Student: The target is a GIY-YIG nuclease family protein from Alphaproteobacteria. What is its sequence?

Tutor: Target sequence: MSNVVPIEQGRFWLHRYPVIQETFFTREDAAAYCRVSVPAFTKLVRAKMLPVALKMGWWKDHLDQAQAKLDPLNSDRNVYSSEVYFIECEQFCKIGFSTYPVSRMADLQASNSFELRLLHTIRGDDIIETKVHNRFADVRVRGEWFKKVPTLLAYIEWLKAKHPTAGGGGRP

Student: And the binder we start from?

Tutor: Starting binder, the first baseline: MYEVFEPFLTEEEREKNKELFEELEKIAKKGGYKPEEVEEMFFYLLRNFMNPDEILEELIKQGLSEGEAKKVVAVIKVVFYEED

Computed backbone of the complex, before any changes:
């Protein structure tokens, strides 16, 4: 640890294997790195979507690997004609895709006596939708409807940080 | 025998898990691996896989029996992961 090049707090070298292992010593710092609240981070760790800490803390490489696996979007493609959306209805969440999610939301609301709320959208198509569906297959109710479990909400919080809605590019 | 693991272990952990480390040595000798090659493999596994379940799957994929792979993973947990 004393031989760490001080670029960020928590860096250290494994002396015999001199690989820089940026380390977050607290849950607060690890959660901040992932840009989620501590409660969301804790839920994602419990769901094995983010790693548990090692004896020395959370390695940046582990958080990066986990976040890469959580990300349904391919880093090689940034342009889509459609969006994957998350719509809350009571204790359920609809996960679908549409070229026009705002119009889709209005159509769904017009025929539904319960209030719908658009939680988030990310760019994507039916392949991206399927990846998200597969991730939450264990809480699928029917079709595109899933139980609104805390892990799903924590995942959506992570998606908001990673892929903010179009026009909302002023993230910190 | 595994000098690189020493900073991560207490004396209690070493004594409590002495038999498990002996099992690791048997597995390594069967595969023809020197102690430093085992150390290199552990850091490779730890760096490239974010949890023990993935490490277990990789070891089985590389040809270890499930029983052997579980013992190797048990050592990795003792060295690098907090108990419960």

Tutor: Everything said here about binding, poses and contacts is computed by models; none of it has been measured in a laboratory.

Student: The first variant has two edits: leucine 46 to tryptophan, and phenylalanine 80 to methionine. Leu46, on the binder's helix 3, packs on the target's Leu54 and Trp59, and its backbone hydrogen-bonds to the target's His62. Phe80, on helix 5, shares a backbone-to-backbone hydrogen bond with the target's Lys55. Does the binder attach better than before?

Tutor: No, it is predicted to attach far less well, so the baseline stays. The modelled pose is too uncertain to read new contacts from. Tryptophan's bulk may be too much for Leu46's place, but the edits came together, so neither can be blamed alone.

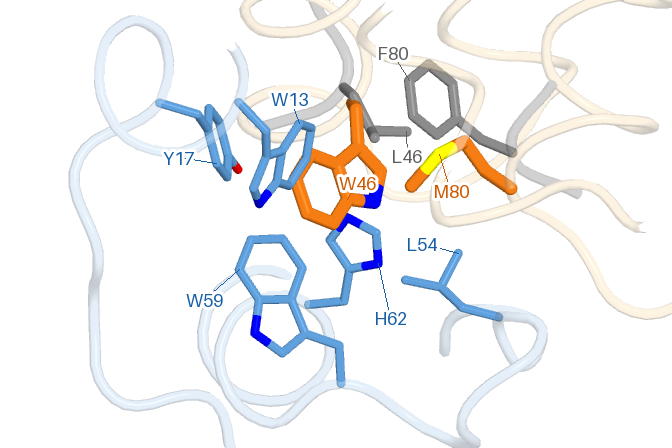
Leucine 46 to tryptophan and phenylalanine 80 to methionine, near the target's Trp13, Tyr17, Leu54, Trp59 and His62; old side chains are gray, new ones orange and target residues blue. Dashes in these pictures mark polar contacts in a single prediction; the text goes by what most predictions agree on, which may be fewer bonds.

Student: Next, leucine 46 to aspartate, with glutamate 54 to leucine. Leu46 has the contacts you've just heard, and Glu54, on helix 4, forms a salt bridge with the target's Lys69. What does this pair do to the strength of the complex?

Tutor: It weakens it greatly, by prediction, and the baseline stands. Again no pose is reliable enough to show contacts. Aspartate puts a negative charge where a greasy side chain sat against Leu54 and Trp59, a likely problem, though losing Glu54's charge could also contribute.

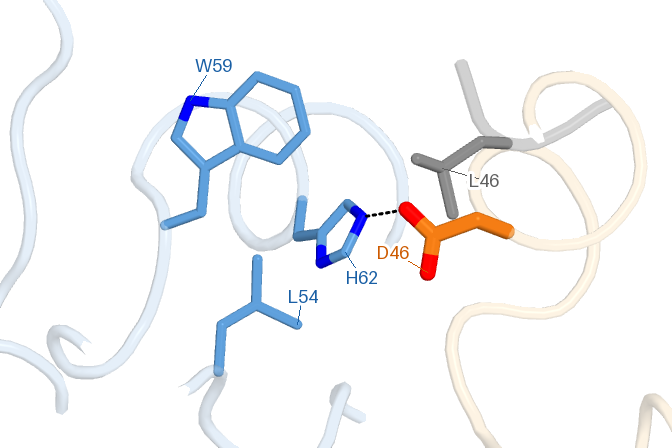
Leucine 46 to aspartate, with the target's Leu54, Trp59 and His62.

Student: Now a single edit, phenylalanine 80 to tyrosine. The old residue's link to the target is that backbone hydrogen bond with Lys55. How does the edit change affinity?

Tutor: It probably leaves it about unchanged, so the baseline is kept. Tyr80 keeps the backbone bond, which doesn't depend on the side chain. The pose shifts: the binder's Arg47 now packs on the target's Trp59, while Phe8 loses its packing on Met56.

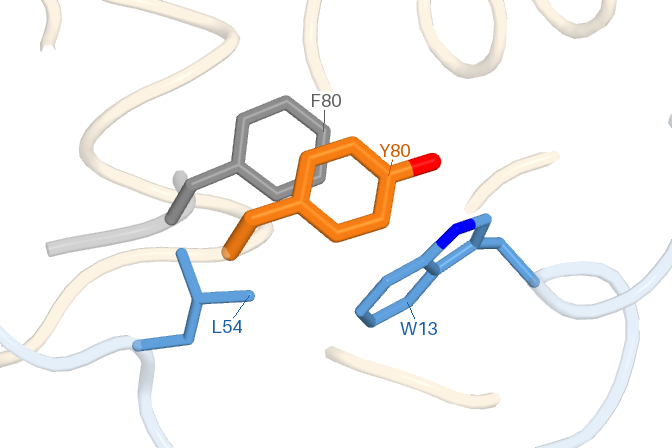
Phenylalanine 80 to tyrosine, with the target's Trp13 and Leu54.

Student: Arginine 47 to isoleucine, then. Arg47, on helix 3, has a salt bridge with the target's Asp61 and a backbone hydrogen bond to Gln65. Stronger or weaker?

Tutor: Stronger, according to the prediction, and this variant becomes the baseline. Ile47 gives up the salt bridge, keeps the backbone bond to Gln65 and packs on the target's Trp59, which Leu46 no longer touches. A plausible reason is that a greasy side chain suits that large aromatic better than a charged one.

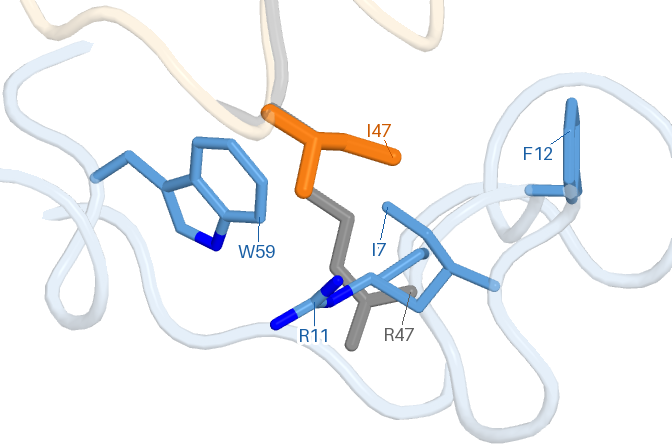
Arginine 47 to isoleucine, with the target's Ile7, Arg11, Phe12 and Trp59, and the old binder laid onto the new pose.

Student: With Ile47 in place, the next variant takes phenylalanine 8 to leucine and valine 78 to tyrosine. Phe8, on helix 1, packs on the target's Met56, and its backbone hydrogen-bonds to Lys55. Val78, on helix 5, also has a backbone hydrogen bond to Lys55. Is binding lost?

Tutor: Yes, the predicted binding declines, and the baseline stays. Tyr78 keeps its backbone bond, but Leu8 has no steady contact with the target. In the shifted pose, the binder's Glu13 loses its salt bridge with Lys55, and Leu46 trades Leu54 for Trp59. The smaller Leu8 may fill its place poorly, but this pair can't isolate that.

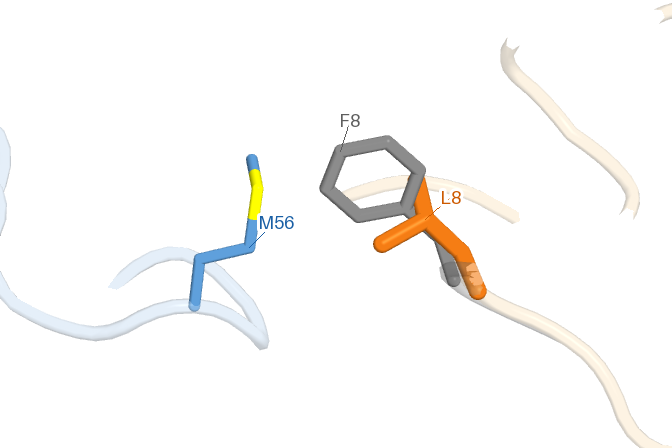
Phenylalanine 8 to leucine, with the target's Met56 and the old binder laid onto the new pose.

Student: Glutamate 37 to leucine and glutamate 82 to alanine come next. Glu37, on helix 3, has no steady target contact. Glu82, in the loop at the binder's end, packs on the target's Lys55. Does this variant attach better than the baseline?

Tutor: Yes, it's predicted to attach better, and both edits carry forward. Leu37 still touches nothing steadily. Ala82 packs on the target's Ala53 and forms a backbone-to-backbone hydrogen bond with it, while the side chain of the binder's Asn51 now hydrogen-bonds to the backbone of Val52. Small alanine may allow the closer approach at 82, but the gain belongs to the pair.

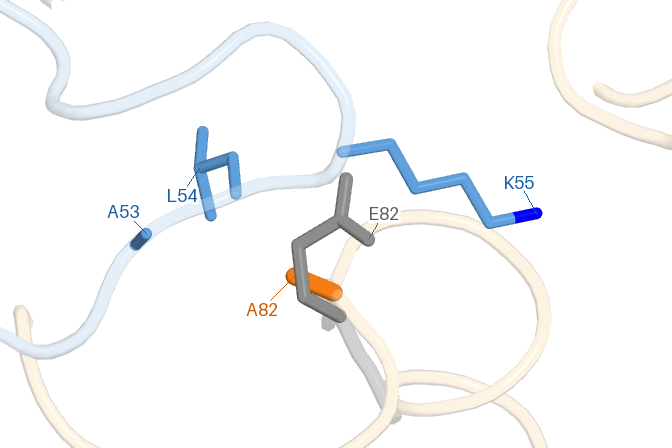
Glutamate 82 to alanine, with the target's Ala53, Leu54 and Lys55.

Student: On helix 3, phenylalanine 43 to tyrosine adds only a hydroxyl. Phe43 packs on the target's Phe12 in this baseline. What happens to the complex's strength?

Tutor: The prediction is that it weakens, so Phe43 stays. Tyr43 packs on the target's Arg16, Tyr17 and Pro18, and its side chain hydrogen-bonds to Arg16's backbone, but the packing on Phe12 is gone. The new contacts evidently don't make up for the change; perhaps the polar hydroxyl fits less well here.

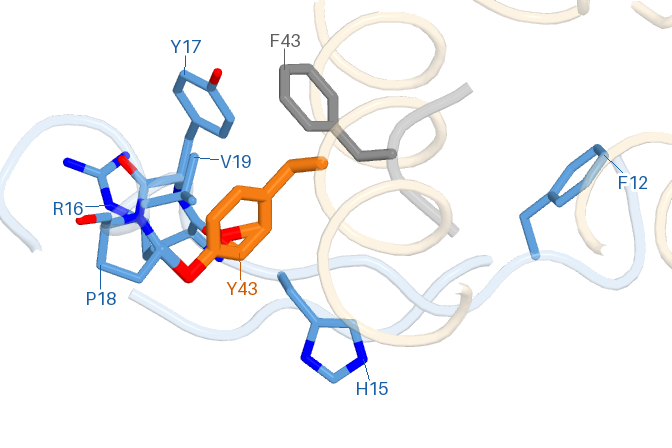
Phenylalanine 43 to tyrosine, with the target's Phe12, His15, Arg16, Tyr17, Pro18 and Val19.

Student: Could phenylalanine 8 to leucine be tried alone? Phe8 still packs on Met56 and has its backbone bond to Lys55. How would affinity change?

Tutor: It probably falls, and the baseline is unchanged. Leu8 keeps the backbone bond but loses the Met56 packing. Elsewhere, Phe43 gains packing on the target's Tyr17, and Asn51 loses its bond to Val52. Here leucine is the only edit, so the decline is its own; its smaller, non-aromatic side chain is the likely reason.

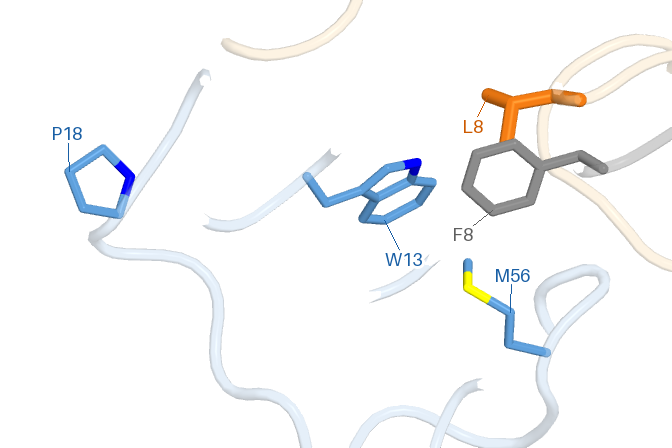
Phenylalanine 8 to leucine as a single edit, with the target's Trp13, Pro18 and Met56.

Student: Next is methionine 41 to threonine with phenylalanine 43 to methionine, both on helix 3. Met41 has no steady target contact; Phe43 packs on Phe12. Stronger or weaker binding?

Tutor: Weaker, by prediction, and neither edit is kept. Thr41 also lacks a steady contact, while Met43 packs on the target's Trp13 and Tyr17 instead of Phe12. Methionine lacks phenylalanine's aromatic ring, which may matter here, but the threonine edit could share the blame.

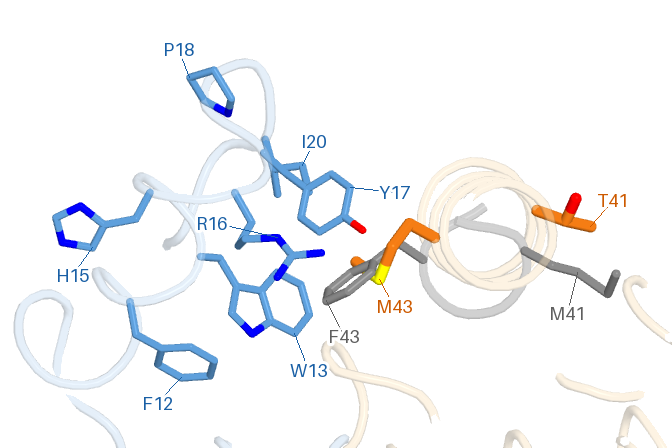
Phenylalanine 43 to methionine and methionine 41 to threonine, with the target's Phe12, Trp13, His15, Arg16, Tyr17, Pro18 and Ile20.

Student: Phenylalanine 49 to aspartate is in the loop after helix 3. Phe49 only grazes the target's His62. Is binding lost?

Tutor: Yes, the predicted loss is large, and Phe49 remains. There's no dependable pose, so no new contacts can be described. Phe49's slight contact doesn't explain so big a drop. Swapping a greasy ring for a charge may disturb the binder itself, but that's only an inference.

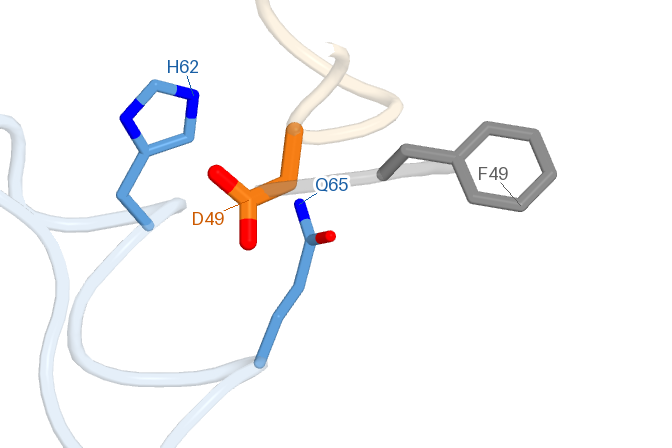
Phenylalanine 49 to aspartate, with the target's His62 and Gln65.

Student: Leucine 37 to isoleucine revisits an edit already carried forward. Leu37 has no steady target contact. Does the new variant attach better?

Tutor: No, about as before, the prediction says, and the baseline keeps Leu37. Ile37 has no steady contact either. The two side chains are alike in size and greasiness, which fits the result.

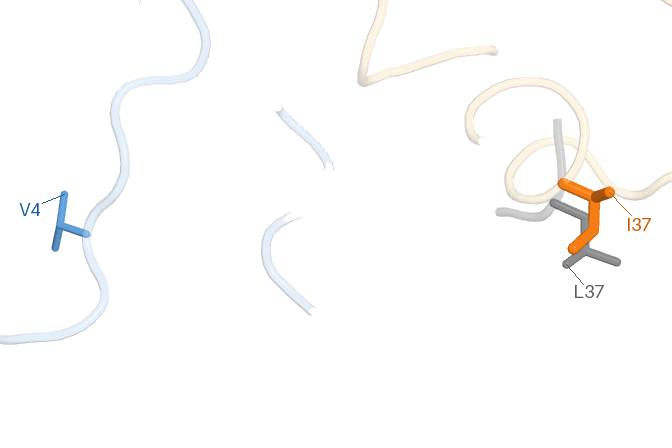
Leucine 37 to isoleucine, with the target's Val4.

Student: Now glycine 32 to asparagine and glutamate 54 to tyrosine. Gly32 sits in a loop without steady target contact, and Glu54 now barely reaches the target's Lys69. What do they do to the complex?

Tutor: Nothing notable, by prediction, so the baseline stands. Asn32 makes no steady contact. Tyr54's side chain hydrogen-bonds to the backbone of the target's Lys48, but Asn51 loses its bond to Val52's backbone. That gain and loss may roughly offset each other.

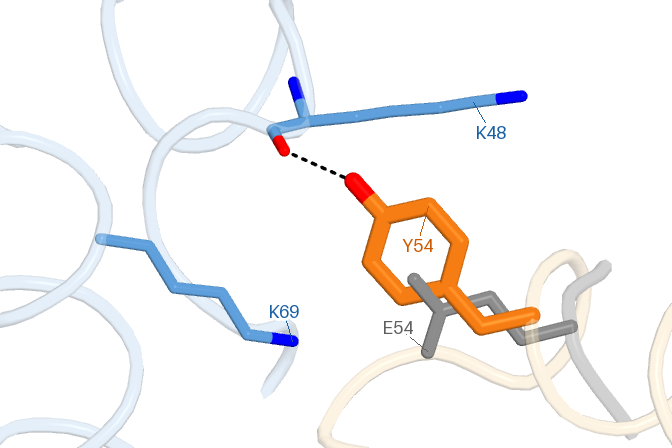
Glutamate 54 to tyrosine, with the target's Lys48 and Lys69.

Student: Two neighbours in the loop before helix 4 change next: methionine 50 to proline and asparagine 51 to phenylalanine. Met50 packs on the target's Pro51, His62 and Ala66; Asn51's side chain hydrogen-bonds to Val52's backbone. How does affinity change?

Tutor: It probably rises, and by a large margin, so this variant is the new baseline. Pro50 packs on His62 and Gln65. Phe51 gives up the hydrogen bond but packs on the target's Lys48, Met49, Leu50, Pro51 and Ala66, and Leu46 gains packing on His62. Phe51's broad greasy surface is a likely contributor, though the pair alone doesn't divide the credit.

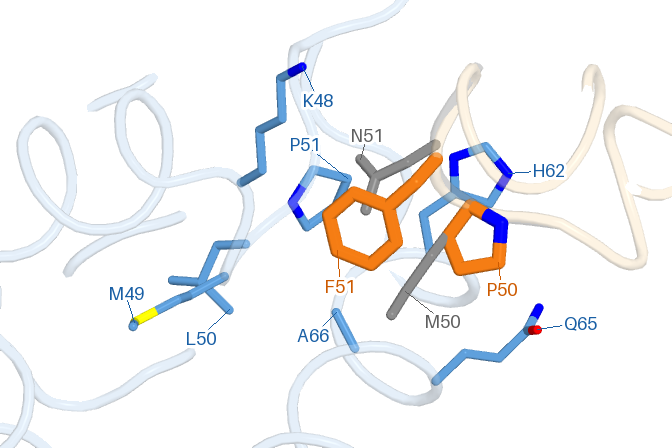
Methionine 50 to proline and asparagine 51 to phenylalanine, with the target's Lys48, Met49, Leu50, Pro51, His62, Gln65 and Ala66, and the old binder laid onto the new pose.

Student: Then proline 50 to asparagine, keeping Phe51. Pro50 packs on His62 and Gln65. Stronger or weaker?

Tutor: Weaker, the prediction says, and Pro50 stays. Asn50 still packs on Gln65 and gains a hydrogen bond to the target's Lys69, but loses His62. A polar side chain may suit this spot less well than proline.

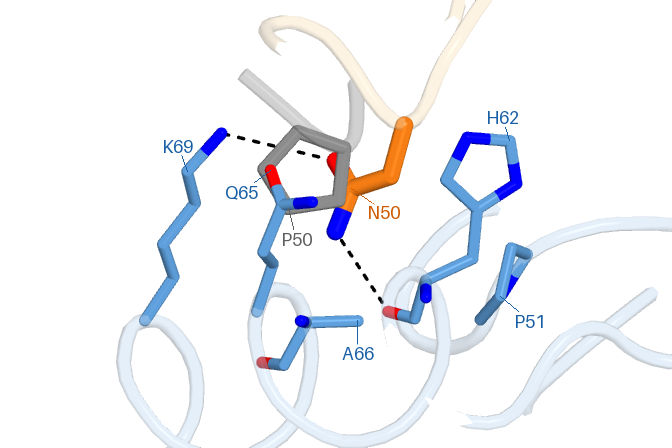
Proline 50 to asparagine, with the target's Pro51, His62, Gln65, Ala66 and Lys69.

Student: What about alanine 82 to leucine? Ala82 packs on Ala53 and shares a backbone-to-backbone hydrogen bond with it. Is binding lost?

Tutor: No, it's predicted to hold about level, and the baseline keeps Ala82. Leu82 packs on the target's Lys55 instead, losing both Ala53 contacts, and Phe43 lets go of Phe12. The contacts don't show clearly why the balance holds.

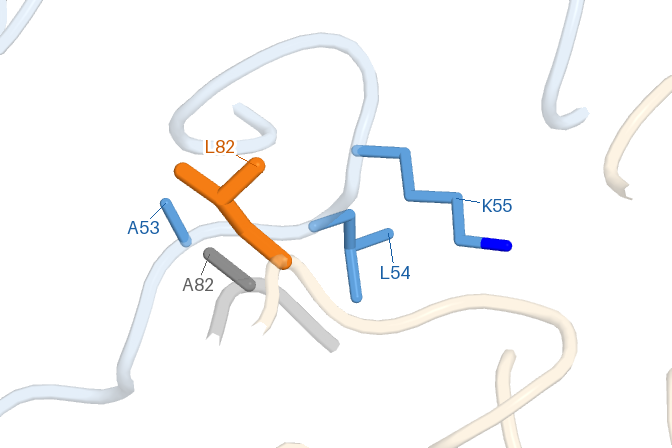
Alanine 82 to leucine, with the target's Ala53, Leu54 and Lys55.

Student: Phenylalanine 51 to glutamate tests the other loop position. Phe51 packs on Lys48, Met49, Leu50, Pro51 and Ala66. Does the binder attach better with glutamate?

Tutor: No, far less well, by prediction, and Phe51 stays. Glu51 only skims Lys48, Leu50, Pro51 and Val52. A charged side chain likely can't replace the ring's greasy packing, even with the target's positively charged Lys48 nearby.

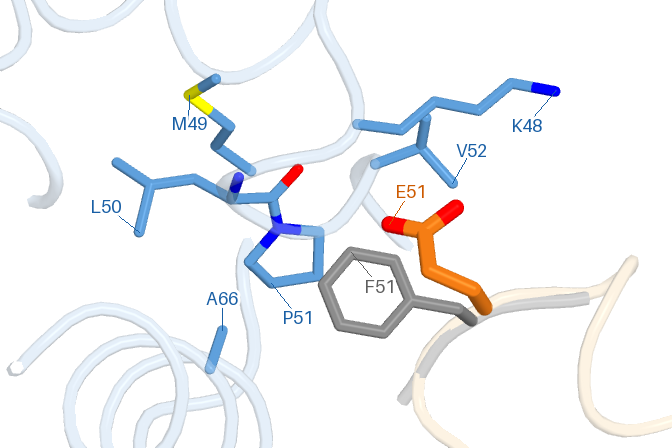
Phenylalanine 51 to glutamate, with the target's Lys48, Met49, Leu50, Pro51, Val52 and Ala66.

Student: So which design is best overall?

Tutor: The baseline with Leu37, Ile47, Pro50, Phe51 and Ala82, predicted to bind far more strongly than the start.

Tutor: Final design: MYEVFEPFLTEEEREKNKELFEELEKIAKKGGYKPELVEEMFFYLLINFPFPDEILEELIKQGLSEGEAKKVVAVIKVVFYAED

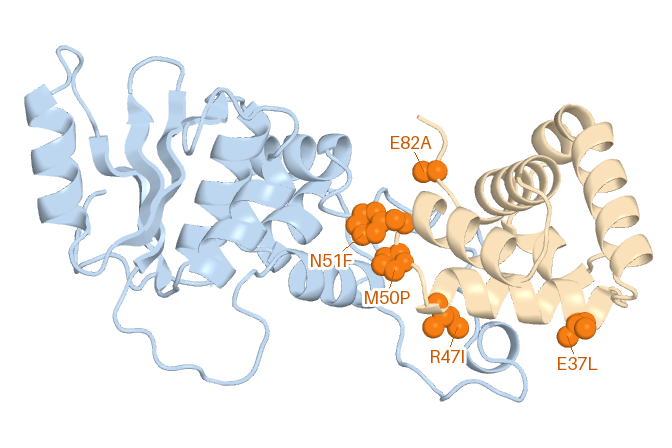
The whole final complex, with the target pale blue, the binder pale orange and the side chains that differ from the start shown as orange spheres.

Student: What does this target want from a binder?

Tutor: The predictions favor greasy side chains at the centre. On helix 3, keep leucine at 46, against the target's Phe12, Leu54 and His62, and isoleucine at 47, against Trp59. Phenylalanine is favored at 43, though its Phe12 contact can't be the whole story, since Leu82 loses it at no predicted cost. In the loop, the predictions favor proline at 50 and a large aromatic at 51.

Student: And around the edges?

Tutor: Keep phenylalanine at 8, where leucine is predicted to do worse alone as well as in a pair. Backbone hydrogen bonds from 8, 78, 79 and 80 gather on the target's Lys55, and tyrosine at 80 is tolerated. Position 82 accepts alanine or leucine. Glu13 and Asp53 pair with Lys55 and Lys48, but neither was varied. Glu54 can pair with Lys69, yet tyrosine there, alongside Asn32, costs nothing notable.

Student: What should I avoid?

Tutor: Acidic side chains at 49 and 51, where single edits predict large losses, and probably at 46, where aspartate was tried only in a pair. Be wary of tryptophan at 46 for the same reason, and of polar swaps at 43 and 50. And don't judge by new hydrogen bonds alone: Tyr43 and Asn50 each gain one, yet both are predicted to bind less well.